# Reading a minibinder's interface with a Zhihengliuella DUF2087 protein

The binder covers a mostly helical surface of a DUF2087 domain-containing protein from Zhihengliuella, where nonpolar side chains lie among charged ones and neighboring loops.

Target sequence: MSALDWRRLVAVLASQDQRTVFAHLLLGQDPGPALAEMKPKTRGKVRAALLASGVVEDDDGALTVRDGAFKEMLAASAPARREGIERFRNGRRIVQFPASPAERRELLEWVASEALEPGEQLDERGVNERLGEFHPDTALVRRYLVDHDLLRRSPDGSVYVRDAAN

Starting binder, 82 residues: SEEEAEEILKALKDLFKEIMEKYPKASSENKINMGLLLLIIAYQALGPNADEIIELLKEGLSEEEFKEVEEEFEELIEEAEN

Predicted structure:
Amino acid sequence: MSALDWRRLVAVLASQDQRTVFAHLLLGQDPGPALAEMKPKTRGKVRAALLASGVVEDDDGALTVRDGAFKEMLAASAPARREGIERFRNGRRIVQFPASPAERRELLEWVASEALEPGEQLDERGVNERLGEFHPDTALVRRYLVDHDLLRRSPDGSVYVRDAAN
Amino acid sequence: SEEEAEEILKALKDLFKEIMEKYPKASSENKINMGLLLLIIAYQALGPNADEIIELLKEGLSEEEFKEVEEEFEELIEEAEN
Repeated sequence: MSALDWRRLVAVLASQDQRTVFAHLLLGQDPGPALAEMKPKTRGKVRAALLASGVVEDDDGALTVRDGAFKEMLAASAPARREGIERFRNGRRIVQFPASPAERRELLEWVASEALEPGEQLDERGVNERLGEFHPDTALVRRYLVDHDLLRRSPDGSVYVRDAAN
Repeated sequence: SEEEAEEILKALKDLFKEIMEKYPKASSENKINMGLLLLIIAYQALGPNADEIIELLKEGLSEEEFKEVEEEFEELIEEAEN
């Protein structure tokens, strides 16, 4: 079995006819009517491209998304585990927010520790000024910090506090 | 390359638009599976540019759906790395 290659799936998604059929499969819907509307040669090309993607299989005449294909795709292309949050930053700048909640929390803990003093109280503008060197969307970062309990907002929104224990 | 990342980003956005615009009655489970696929590809292919896909999902999915996508993705990463 060839290593699963996400690039083949991206190529499928770039073609409207192939993307439409794949969307049906992903949503658990019958692609038959959509395939029947295609000319025979187009239908054949679409089926061949989907099967060649490695994510779709022919199960007794029916196209389906392979069980476990997404996990295989992730595992086959995973780099060696990088050192914590360092892959998401360059110096003090966030270059990418982690999709993983655990890694995102770790990154935000670092931001809070670098941008704010323990026990410090600031208004919204003051917080935004501290966060600006970390990411251009300071409102997003501020919201993340509050959502993760790394920064507390007063009930009227006038004051933000980083707890001394953080 | 930047050109390759733009092509990948476009393909992922096109799938998202297809599903959200043409299949508004898709179940939350199916939307979560779509979101998971998009994150898997973004994580591997886009590096710093994955933020656009993350924001797209946050805007298009319910808060609960997006949270579930994140949780399932984290589980897959942990399984793949162990």

All structures and binding effects here are computed, and none is measured. Each round makes replacements in the reference, the best binder so far, and is compared with it.

## Round 1: A80D

Is A80D likely to strengthen binding?

Prediction: No, it probably weakens it greatly. Binder Ala80, in helix 4, rests against target Ala75. Aspartate leaves no reliable pose, perhaps because this nonpolar contact accommodates charge poorly.

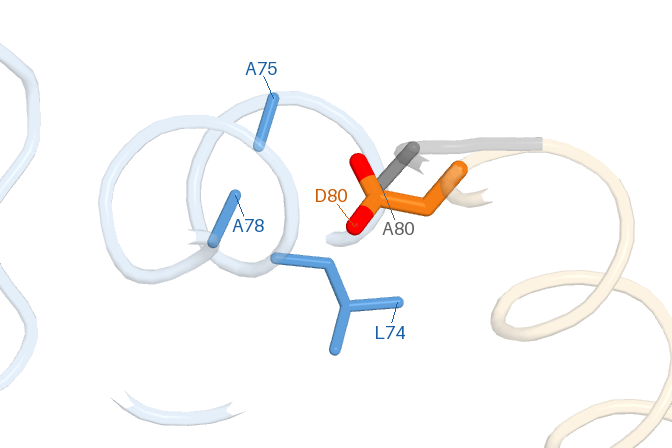
A80D near target Leu74, Ala75 and Ala78, with the old side chain gray, the new orange and target residues blue. In every panel, a dashed line is a polar contact in that particular model; the discussion ignores those that don't recur across predictions.

## Round 2: I8A, L15V, Q44F and E79F

True or false: these replacements would favor binding.

Prediction: False; they would strongly disfavor it. In helix 1, binder Ile8 covers target Trp6 and Val10, while Leu15 meets target Leu13, Arg19, Phe22 and Ala23. Shrinking both may loosen the packing, but the two new phenylalanines could also explain why no dependable pose emerges.

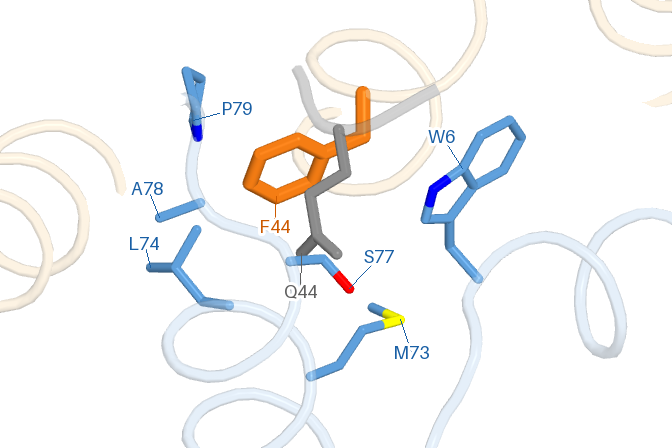
Q44F near target Trp6, Met73, Leu74 and Ser77.

## Round 3: D14T and Q44L

Do D14T and Q44L favor binding or disfavor it?

Prediction: They disfavor it. Threonine cannot keep binder Asp14's salt bridge to target Arg19. In helix 2, Leu44 adds packing against target Met73 and Leu74 but gives up glutamine's hydrogen bond to the Met73 backbone. The lost charge pairing is a plausible, unproven cause.

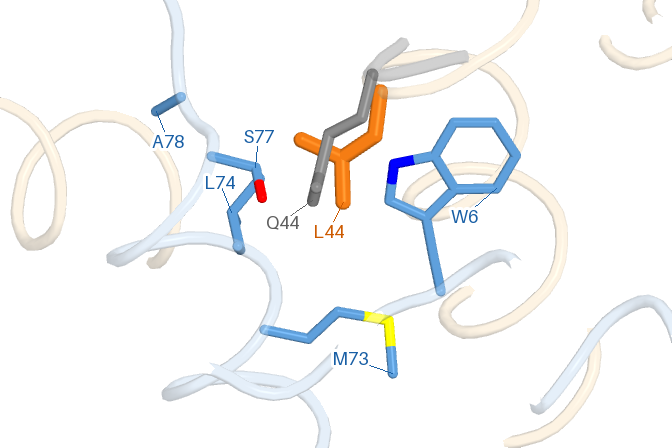
Q44L near target Trp6, Met73, Leu74 and Ser77.

## Round 4: E70D and L76I

Are E70D and L76I likely to strengthen binding?

Prediction: No, they probably weaken it severely. In helix 4, binder Glu70 forms a salt bridge with target Arg104, and Leu76 touches target Lys71. The variant has no convincing pose; aspartate's shorter reach or isoleucine's branching could be responsible.

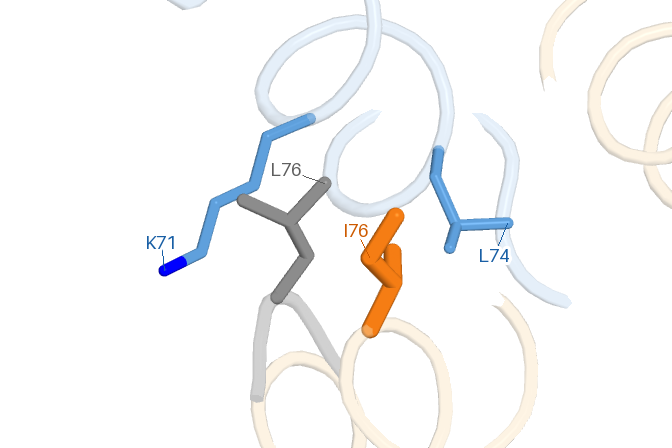
L76I near target Lys71 and Leu74.

## Round 5: L15K

True or false: L15K would favor binding.

Prediction: False; it would sharply disfavor it. Lysine puts a positive charge where binder Leu15 nestles among target Leu13, Phe22 and Ala23, beside the positive Arg19. That mismatch may explain the loss of a reliable pose.

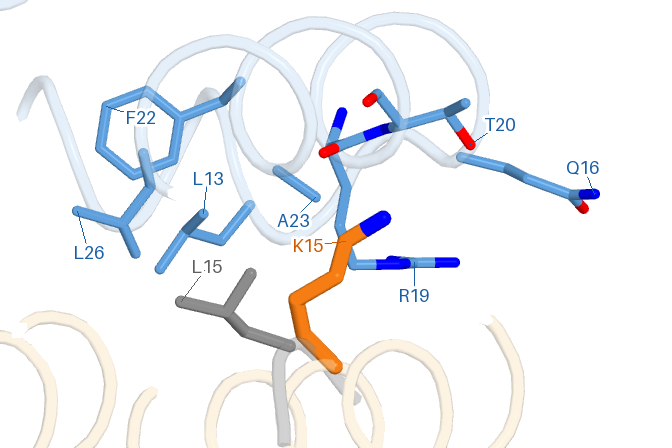
L15K laid onto the earlier pose, near target Leu13, Arg19, Phe22 and Ala23.

## Round 6: E18L, I19V, I40T and A50D

Does this set favor binding or disfavor it?

Prediction: It disfavors it. Binder Leu18 lacks glutamate's salt bridge to target Arg19 and hydrogen bond to Thr20. Binder Val19 loses target Ala23, and the smaller, more polar Thr40 loses target Phe70. Position 50 makes no lasting contact either way. The pose shifts, and the blame cannot be divided.

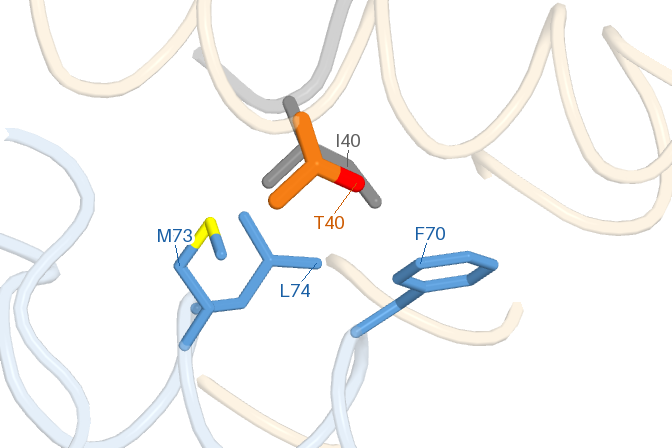
I40T near target Phe70, Met73 and Leu74.

## Round 7: F73I

Is F73I likely to strengthen binding?

Prediction: No, it probably weakens it greatly. Binder Phe73, in helix 4, reaches Ala99 in a target loop. Isoleucine holds no stable contact and the pose moves, suggesting that the ring's bulk helps seat the binder.

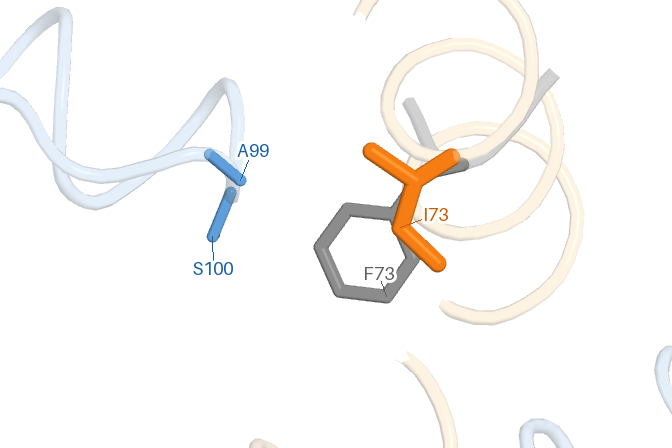
F73I near target Ala99 and Ser100.

## Round 8: E79P

True or false: E79P would favor binding.

Prediction: False; it would heavily disfavor it. Binder Glu79 forms a salt bridge with target Lys71, and with proline no dependable pose remains. Proline lacks a backbone amide hydrogen, so it may distort helix 4 besides removing the charge.

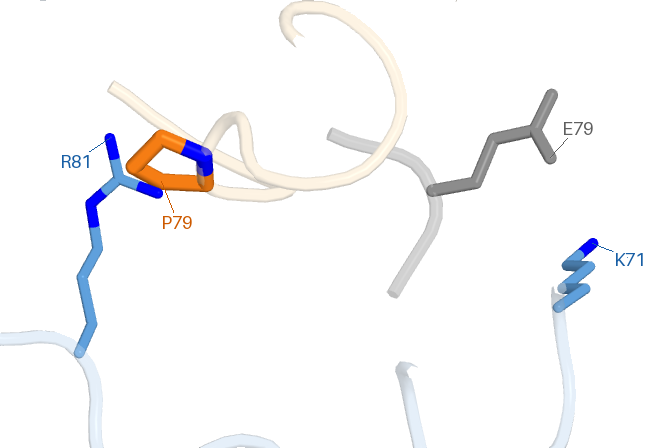
E79P laid onto the earlier pose, near target Lys71 and Arg81.

## Round 9: Q44M

Does Q44M favor binding or disfavor it?

Prediction: Neither, it seems. Binder Met44 keeps glutamine's contacts with target Trp6 and Ser77 and trades the backbone hydrogen bond for packing against target Met73. That bond appears dispensable.

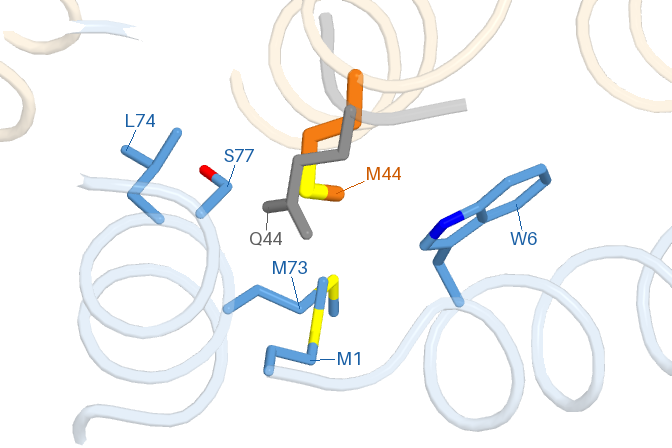
Q44M near target Trp6, Met73 and Ser77.

## Round 10: E70M

Is E70M likely to strengthen binding?

Prediction: No, it probably weakens it severely. Binder Glu70 lies against target Pro101 and pairs with Arg104. Methionine is also long but yields no convincing pose, so the charge may matter in this reference.

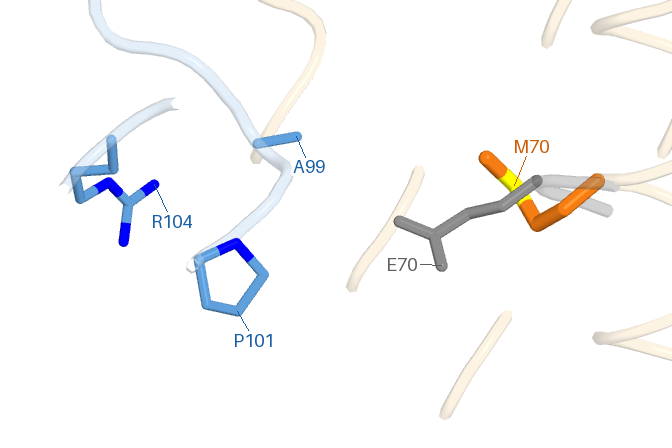
E70M near target Ala99, Pro101 and Arg104.

## Round 11: I19V and N30R

True or false: I19V and N30R would favor binding.

Prediction: True. Binder Val19 keeps target Leu27 but loses Ala23. In helix 2, Arg30 touches that same leucine and hydrogen-bonds to its backbone, just as asparagine does. These contacts do not explain the gain. Both replacements enter the reference.

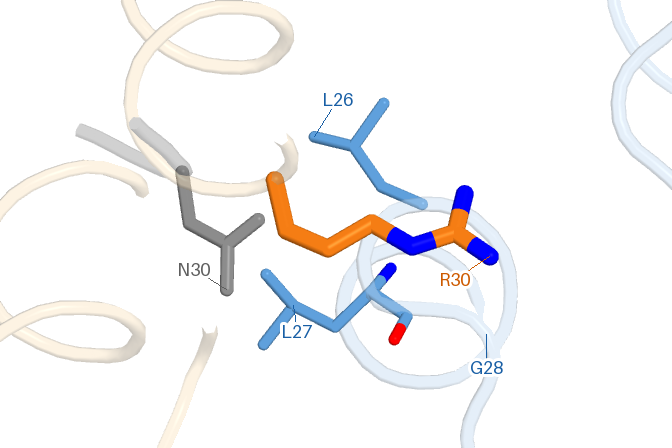
N30R near target Leu26, Leu27 and Gly28.

## Round 12: I8M, E70Q, E79K and A80G

Do these replacements favor binding or disfavor it?

Prediction: They strongly disfavor it, and no reliable pose forms. On the binder, Met8 reshapes the contact with target Trp6, Gln70 cannot form a salt bridge with target Arg104, Lys79 brings like charge toward target Lys71, and Gly80 may loosen its helix. Any could contribute.

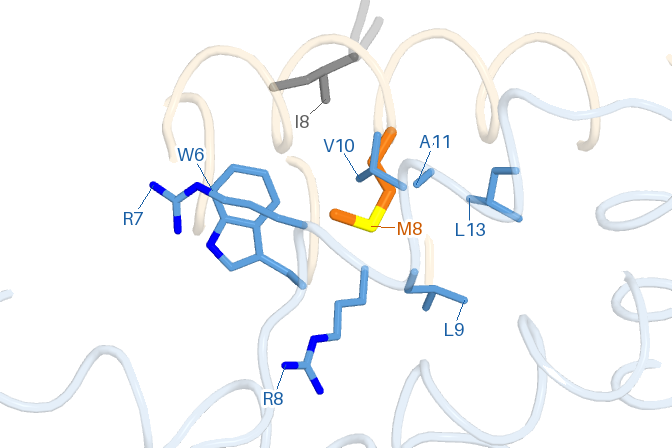
I8M laid onto the earlier pose, near target Trp6 and Val10.

## Round 13: M34F and Q44M

Are M34F and Q44M likely to strengthen binding?

Prediction: No, they probably weaken it greatly. Binder Phe34 meets target Leu26 as methionine does, and Met44 again gives up the backbone hydrogen bond. Helix 1 loses contacts with target Leu13 and its Asp14 salt bridge. Since Q44M alone looks neutral in an earlier reference, suspicion falls on the rigid ring at 34, or on the combination.

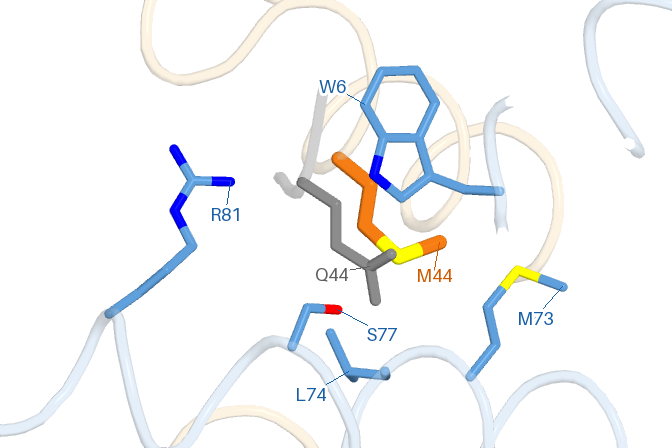
Q44M near target Trp6, Met73 and Leu74.

## Round 14: Y23F

True or false: Y23F would favor binding.

Prediction: True. In a binder loop, Tyr23 touches target His24 and Leu27 and hydrogen-bonds to the histidine. Phenylalanine gives up that bond but also contacts target Ala23 and Gln29, suggesting that packing matters more here than the hydroxyl. Y23F joins the reference.

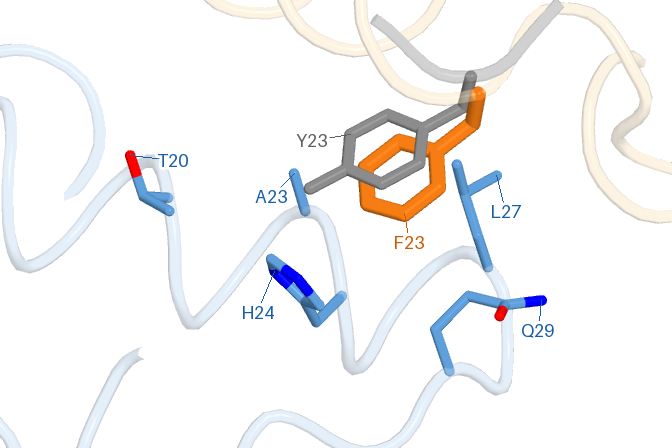
Y23F near target Ala23, His24, Leu27 and Gln29.

## Round 15: Y43H

Does Y43H favor binding or disfavor it?

Prediction: Neither, it seems. In helix 2, binder Tyr43 hydrogen-bonds to target Arg81, Arg87, Glu103 and Gln96, whereas histidine engages only Gln96. So little changes that this polar network may contribute modestly. Tyrosine stays.

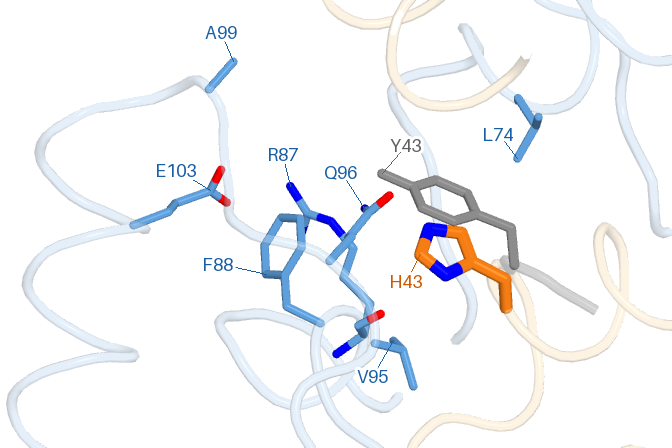
Y43H near target Arg87, Gln96 and Glu103.

## Round 16: E18F, Q44I, I77K and E81Y

Is this set likely to strengthen binding?

Prediction: Yes, likely. Binder Phe18 trades glutamate's polar bonds for packing on target Thr20 and Ala23. Binder Ile44 likewise drops hydrogen bonds and lies against target Trp6, Met73, Leu74 and Ser77.

In helix 4, Lys77 hydrogen-bonds to target Ser100, where isoleucine only grazes the target, and Tyr81 leaves target Arg81 for Leu74 and Ala78. Broader nonpolar coverage may help, though no replacement is isolated. All four enter the reference.

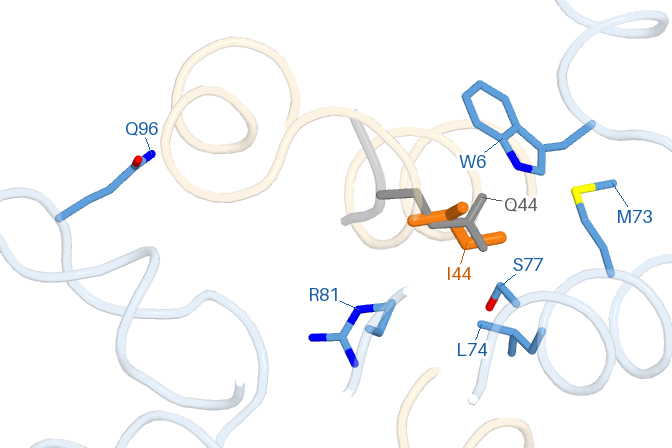
Q44I near target Trp6, Met73, Leu74 and Ser77.

## Round 17: E79Y

True or false: E79Y would favor binding.

Prediction: False; binding would be essentially unaffected. In this reference, binder Glu79 touches target Lys71 without a salt bridge, and tyrosine does the same. This tolerance suggests that proline's trouble lies mainly in the backbone. Glutamate stays.

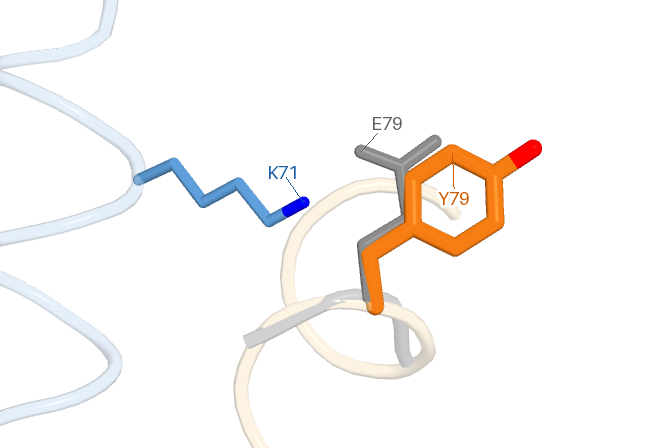
E79Y near target Lys71, with the old binder laid onto the new pose.

## The resulting binder

The best design comes from round 16 and carries E18F, I19V, Y23F, N30R, Q44I, I77K and E81Y. It is predicted to bind far better than the start, with a confidently modelled interface.

Final sequence: SEEEAEEILKALKDLFKFVMEKFPKASSERKINMGLLLLIIAYIALGPNADEIIELLKEGLSEEEFKEVEEEFEELKEEAYN

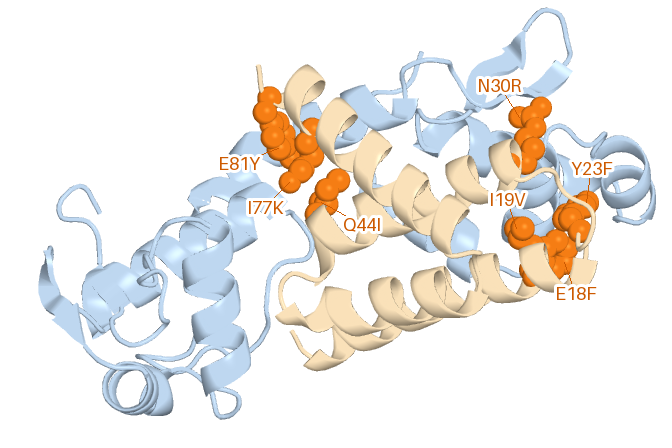
The whole final complex, with the target pale blue, the binder pale orange and side chains that differ from the start as orange spheres.

## What this target wants

The predictions favor broad nonpolar coverage. Binder Ile8 and Leu15 cover the target patch from Trp6 to Ala23, while Leu37, Ile40 and Ile44 span target Phe22, Phe70, Met73, Leu74 and Trp6. Phenylalanine suits binder positions 23 and 73, and small, uncharged alanine suits 80. Aromatics at 18 and 81 succeed as part of a group.

Polar contacts appear to matter selectively. The best design keeps binder Asp14 paired with target Arg19, Arg30 bonded to the target Leu27 backbone, and Glu74 and Lys77 bonded to target Ser100. Binder Glu70 seems worth retaining, although its salt bridge is absent from the final model. Positions 43, 44 and 79 tolerate some variation.

The predictions argue against lysine at binder position 15, aspartate at 80, proline at 79, isoleucine at 73, methionine at 70 and, less certainly, phenylalanine at 34.